# Minibinder design against a pyridoxamine 5'-phosphate oxidase-related protein

The target is a pyridoxamine 5'-phosphate oxidase-related FMN-binding protein from Cyclobacterium.

Target sequence: MSGDKLFNEKTIAELKELAESIQFAIMGTKLKSLPPHFIPMTTKEVDENGSIWFLSSEKSTHNQNIIEDNNLQLIYSNPEDMKFLTVYGQAIIYKGSVILERFYDSKVDGIWFNGIGDPDLTAIKVVPTEVHYWDKTKGELINLIKVGKESIAAIQPEPTFKENFNP

Starting binder: GLQKLNVTLEYLDGSVKKFEESGIETSSKIVYDEDGTVRIYFKDADGKKIKYEFKNVKSVDADVEIIN

The predicted pose of the binder on its target:
């Protein structure tokens, strides 16, 4: 395996902590539409490469939107802890029980699906390209991942981008 | 922007091969059938839907990159 990870381990760990602790994301698809389509989604895992995984129905509107345009926006919000995370990325839909064995938990997911063999069951892998989180100490959004910098920063120890919030 | 799809296929005989496709508009879906067949779907730069098929696959992993 080559050593071309997209993100450094510190960046992945920060993303994983935020996304998995908040757990619920609002997923925006069909981003060129006004309005885009938004739906709540439960985070299954941020993997060792920084990709974010979800289980989803193949027949859902958001799955069908991803087929036509795989760009999407995730929004995580925990106002009690003042934790906010936004993830722009590209999705890949996985179908087939072999791939899904990694993420399917019958105790948790059995209320939505008829087992790992459910014909509607898919996984969505989101590969982040631009990520911001809220730093309550500084009172600003901090860029954690930006396109091209993390590809270069796989050689560098961590991302250095900041993005001022400017509505 | 355009994307690069990177797919790593491990075959039943233990061999590993990489499939790479640059200049794609979107990567949509990977389907892994119980018979070891993997189908990969994406749109090229012109929006044309493309399908590739690989047989005797033990495992598959895919990523995308933004091309600048």
């Amino acid at each position: 395996m080559s050593g071309d990870k997209l993100f450094n381990e510190k960046t992945i760990a920060e993303l994983k902590e935020l996304a998995e602790s908040i757990q619920f994301a609002i997923m925006g698809t069909k981003l060129k539409s006004l309005p885009p389509h938004f739906i709540p989604m439960t985070t299954k895992e941020v993997d060792e490469n920084g990709s974010i995984w979800f289980l989803s129905s193949e027949k859902s509107t958001h799955n069908q939107n991803i087929i036509e345009d795989n760009n999407l926006q995730l929004i995580y919000s925990n106002p009690e802890d003042m934790k906010f995370l936004t993830v722009y990325g590209q999705a890949i839909i996985y179908k087939g029980s072999v791939i899904l064995e990694r993420f399917y938990d019958s105790k948790v997911d059995g209320i939505w699906f008829n087992g790992i063999g459910d014909p509607d069951l898919t996984a969505i892998k989101v590969v982040p390209t631009e990520v911001h989180y809220w730093d309550k100490t500084k009172g600003e959004l901090i860029n954690l991942i930006k396109v091209g910098k993390e590809s270069i920063a796989a050689i560098q120890p961590e991302p250095t981008f900041k993005e001022n919030f400017n509505p | 922007g355009l994307q690069k799809l990177n797919v790593t296929l491990e075959y039943l005989d233990g061999s590993v091969k990489k499939f790479e496709e640059s200049g794609i508009e979107t990567s949509s879906k990977i389907v892994y059938d119980e018979d070891g067949t993997v189908r990969i779907y994406f749109k090229d730069a012109d929006g044309k839907k493309i399908k590739y098929e690989f047989k005797n696959v033990k495992s598959v992993d895919a990523d995308v990159e933004i091309i600048n």

All structures and binding effects described here come from prediction, not from measurement.

Design 1. V60A ranks far lower than the starting binder. In the binder's last strand, V60 rests against the target's helical I99, while the alanine version has no reliable pose. The smaller side chain probably leaves that hydrophobic spot underfilled.

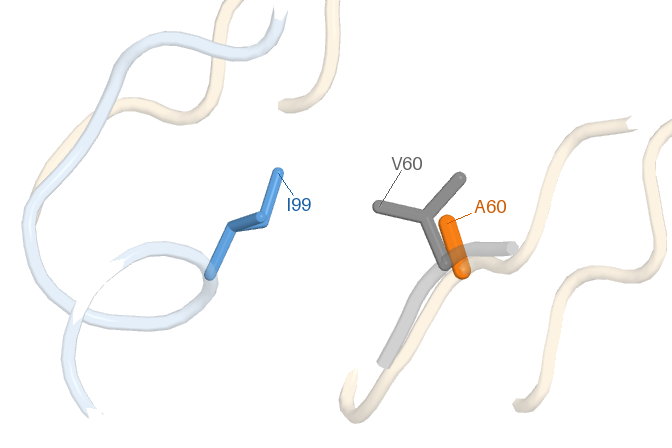
V60A near target I99, with the old side chain gray, the new one orange and the target blue. In every panel, a dashed line is a polar contact in that particular model; the text counts only contacts that most of the models share.

Design 2. V31T/Y32R/D63R is expected to hurt badly, and the model cannot place the binder with confidence. Originally, binder V31 grazes target K95, Y32 covers target V98 and I99, and D63 forms a salt bridge with target K125. Arginines near those lysines could be repelled, but we cannot separate the three mutations.

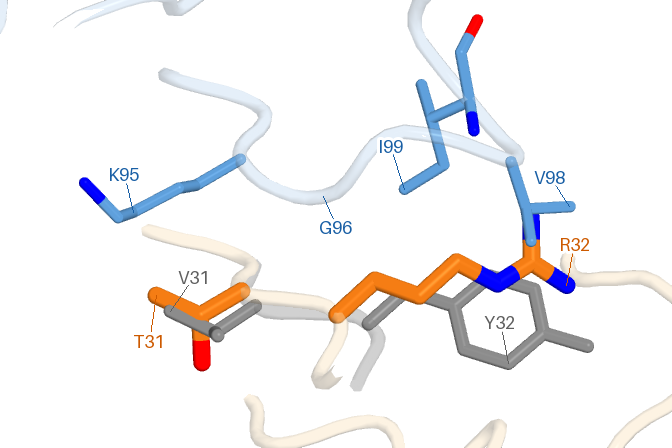
Y32R and V31T with target K95, G96, V98 and I99.

Design 3. K29Y/Y32Q comes out ahead in the prediction and becomes the best design so far. Both sit in the binder's third strand, which pairs with a target strand. Y29 replaces a salt bridge to target E58 with a hydrogen bond, keeping contact with target I93 but not I67. Q32 retains the backbone bond to target K95 and gives up the packing on V98 and I99. Binder T26 also loses its hydrogen bonds to target N70, so the contacts do not readily explain the gain.

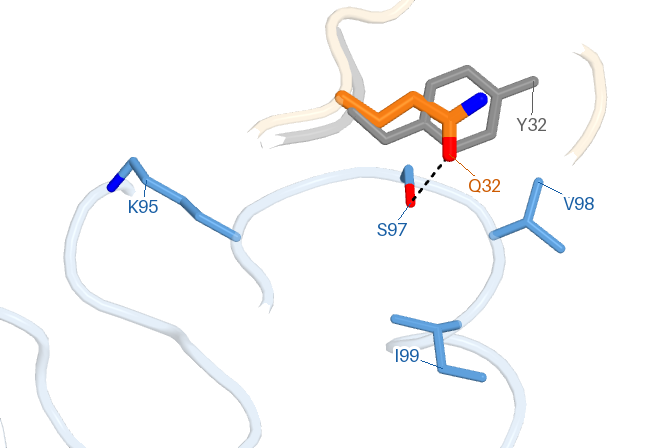
Y32Q with target K95, S97, V98 and I99.

Design 4. With Q3I, the modelled interaction gets much weaker. Q3, in the binder's first strand, hydrogen-bonds to target N70. Isoleucine only brushes N70 and Q90, and the pose shifts. This polar patch seems to need a partner that can hydrogen-bond.

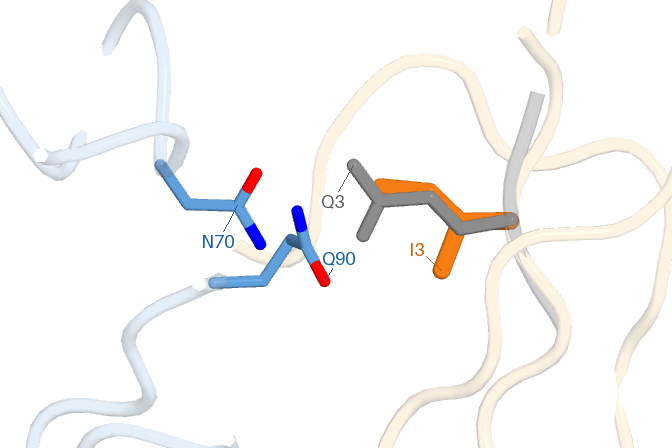
Q3I beside target N70 and Q90.

Design 5. Q3K/Q32Y scores below the best design so far. Binder K3 still bonds to target N70 and adds a salt bridge to D69, while Y32 picks up packing on target V98. These look like gains, and they leave the decline unexplained.

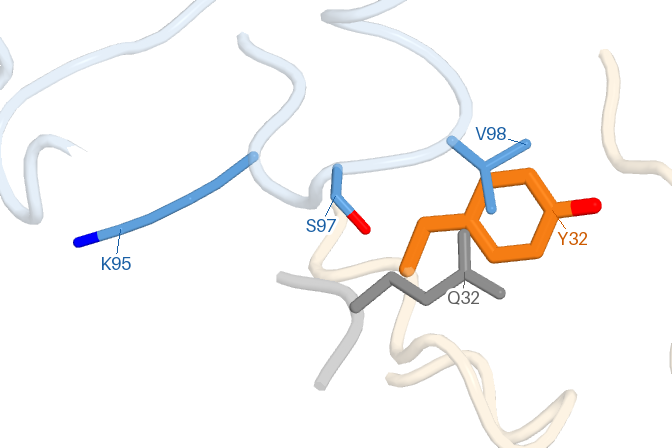
Q32Y with target K95, S97 and V98.

Design 6. K58E leaves the prediction essentially unchanged and is not kept. Either side chain, in the binder's last strand, merely skims target V98, which probably explains why reversing the charge matters so little.

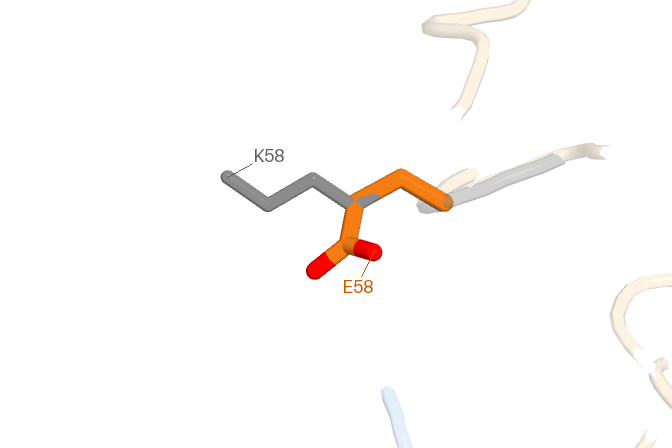
K58E, with no target residue near enough to draw.

Design 7. D61K/A62V falls far behind in the prediction, with no dependable pose. Binder D61 had a salt bridge to target K125, and the backbone of A62 bonded to target Y94 and K125. Lysine would put like charges together, and valine may crowd a close backbone approach. Either could be responsible.

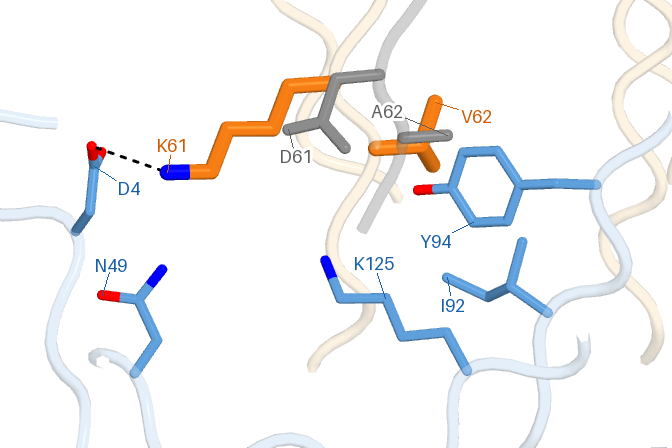
A62V and D61K with target I92, Y94 and K125.

Design 8. I30W ranks lower. In the binder's pairing strand, I30 lies against target I92 and Y94 and makes backbone bonds to I93 and K95. Tryptophan keeps only the Y94 and K95 contacts, and the binder moves, bringing its A62 onto I92. The large ring appears to disturb the strand pairing.

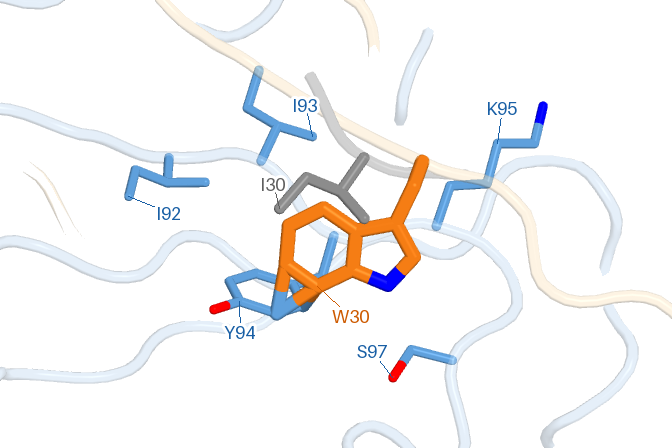
I30W along target I92, I93, Y94 and K95.

Design 9. Q32D is expected to hurt considerably. The backbone bond to target K95 survives, but the pose shifts, with binder T26 regaining its bonds to target N70. The contacts give no clear cause, though a short, charged side chain may be a poor neighbor for the target's hydrophobic V98 and I99.

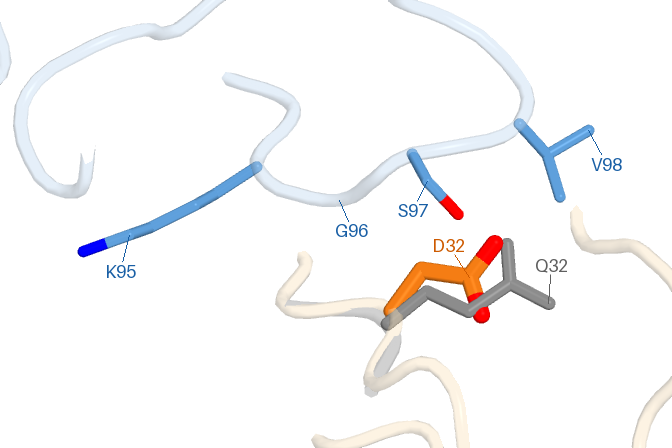
Q32D with target K95, G96, S97 and V98.

Design 10. T26S/D63Y scores about level with the best design so far, which we keep. Binder loop position 26 stays only loosely in touch with the target around N70. Y63 trades the salt bridge with target K125 for packing on L6, and in the shifted pose binder V64 leaves target I92. Gains and losses may cancel.

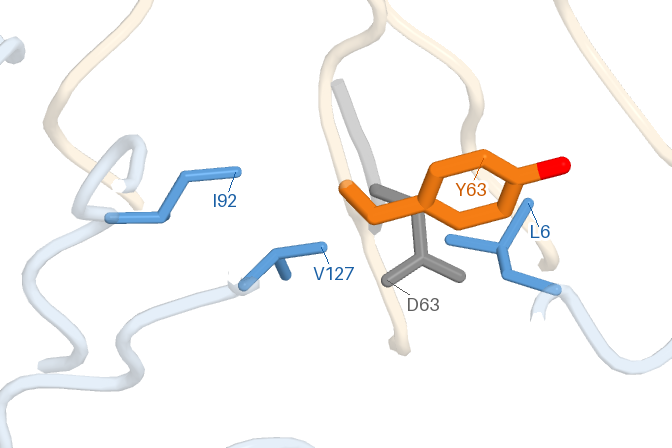
D63Y with target L6, I92 and V127.

Design 11. For Q32L/I66D, the modelled interaction gets weaker. Binder L32 packs against target V98 and I99, and contacts appear elsewhere with target K95, S97 and F165. Near the binder's end, however, D66 largely loses the contact I66 had with target Q90. That loss may outweigh the additions, although neither mutation is tested alone.

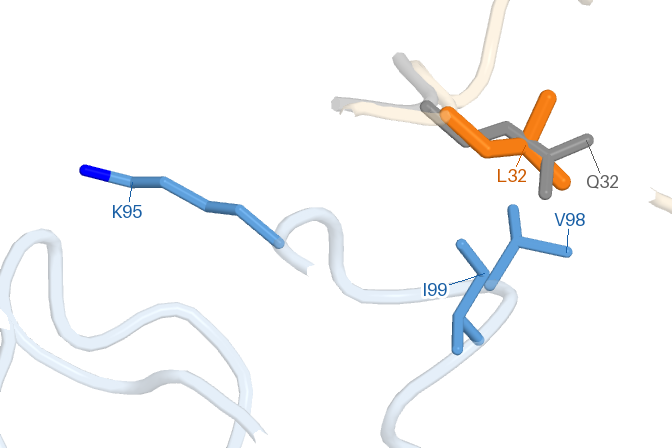
Q32L with target K95, V98 and I99.

Design 12. Q3N/Y29F comes out behind in the prediction. The shorter binder N3 no longer bonds to target N70. F29 packs on target I67, I93 and K95 but lacks the hydroxyl that bonded to E58. Each mutation removes a polar link, so both are plausible causes.

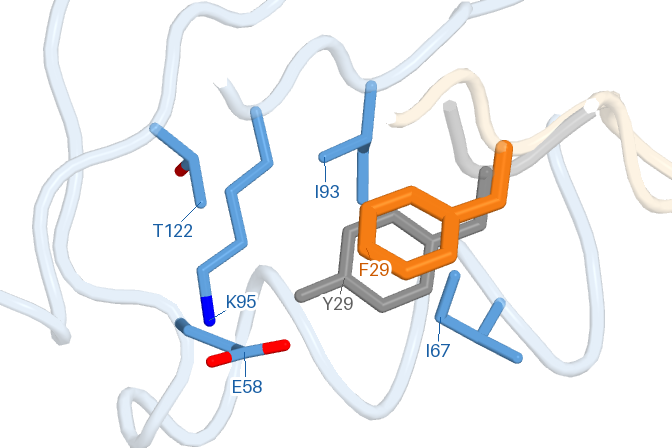
Y29F among target E58, I67, I93 and K95.

Design 13. V64I is expected to help, and we carry it forward. In the binder's last strand, isoleucine keeps valine's packing on target Q90 and I92, though not on V127, and binder D63 loses its salt bridge to target K125. The extra carbon may fit this surface better, but the contacts alone do not show why.

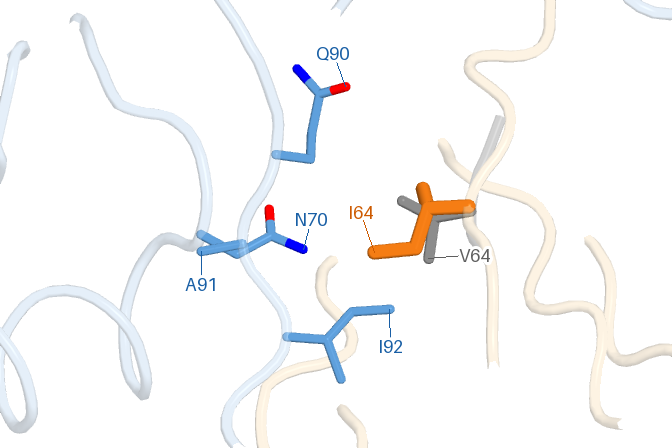
V64I with target N70, Q90, A91 and I92.

Design 14. G1M/T26V/S28P ranks far higher and becomes the best design so far. Binder position 1 has no lasting target contact before or after. V26 gives up the bonds to target N70 that T26 shows again in the model of design 13. P28 keeps the backbone bond to target I93 and packs on I92, where serine touched I67. Binder Q3 now also reaches target N71 and Q90, while K43 loses its salt bridge to target E68 and E25 approaches the like-charged target D69. Proline may stiffen the loop leading into the pairing strand, but the credit belongs to the set.

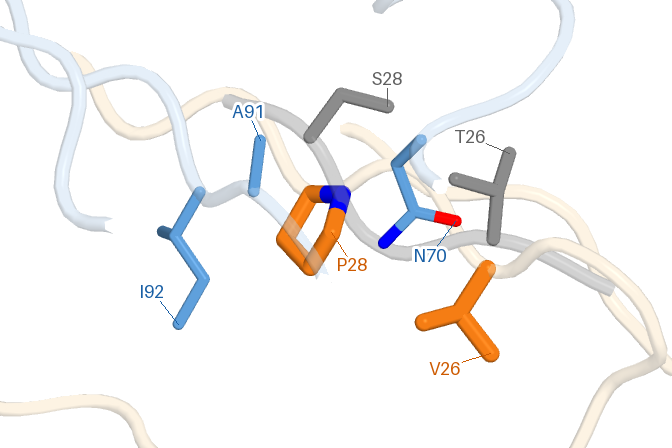
S28P and T26V with target N70, A91 and I92.

Design 15. E20Q/E65V scores far below design 14. Binder Q20, in the second strand, makes only glancing contact, as glutamate did. V65 packs on the target loop at G148 and K149, and binder K43 recovers its salt bridge, but Q3 loses target N71 and Q90. Removing negative charge near the target's K149 may contribute.

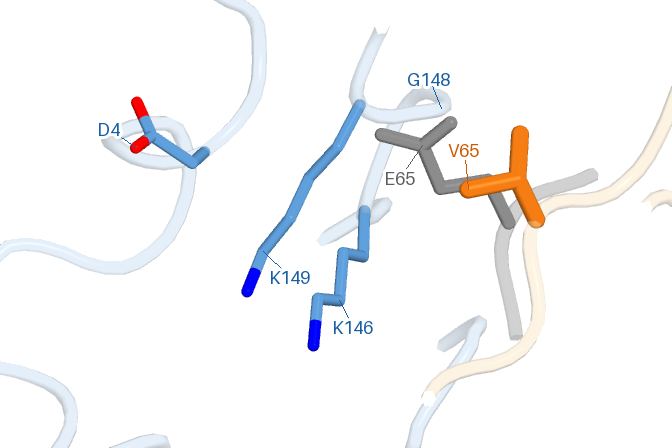
E65V with target K146, G148 and K149.

Design 16. With I50S/I64L/E65D, the modelled interaction weakens sharply. In the binder's fifth strand, S50 gains a hydrogen bond to target N164. L64 still packs on target Q90 and I92, and D65 meets target K149. Yet binder Q3, Y29 and Q32 lose contacts with target N71, K95 and I99, respectively. The binder may be seated less well overall, and we cannot blame one mutation.

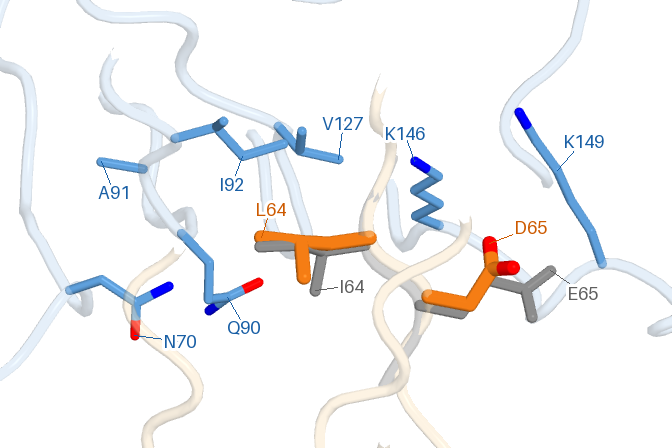
I64L and E65D with target Q90, I92, V127, K146 and K149.

The best overall is design 14, which carries G1M/T26V/S28P/K29Y/Y32Q/V64I. It ranks far above the starting binder, with a confidently predicted interface.

Final binder: MLQKLNVTLEYLDGSVKKFEESGIEVSPYIVQDEDGTVRIYFKDADGKKIKYEFKNVKSVDADIEIIN

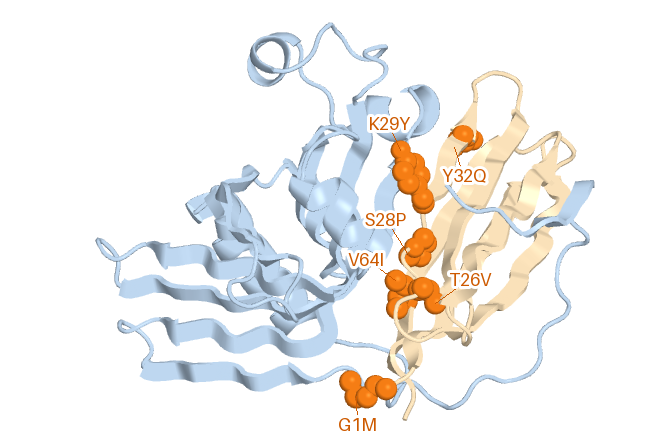
The final complex, with the target pale blue, the binder pale orange and the mutated side chains as orange spheres.

So what does this target want? The predictions favor backbone pairing of binder positions 28 to 32 with target I93 and K95. The final model adds a second pairing, between binder positions 49 to 53 and target T160 to F165, which the mutations scarcely probe.

For packing, they favor moderately sized hydrophobic side chains: I30 against target I92 and Y94, I64 against Q90 and I92, and valine over alanine at 60. For polar contacts, they favor Q3 at target N70 and N71. Other binder choices are supported only in combination: P28 with M1 and V26, Y29 facing target E58 together with Q32, D61 and a small A62 at target K125, and I66 on target Q90.

The predictions argue against isoleucine at binder position 3, tryptophan at 30 and aspartate at 32, while position 58 tolerates either charge. Added contacts alone are a poor guide, since several designs gain them and still rank lower.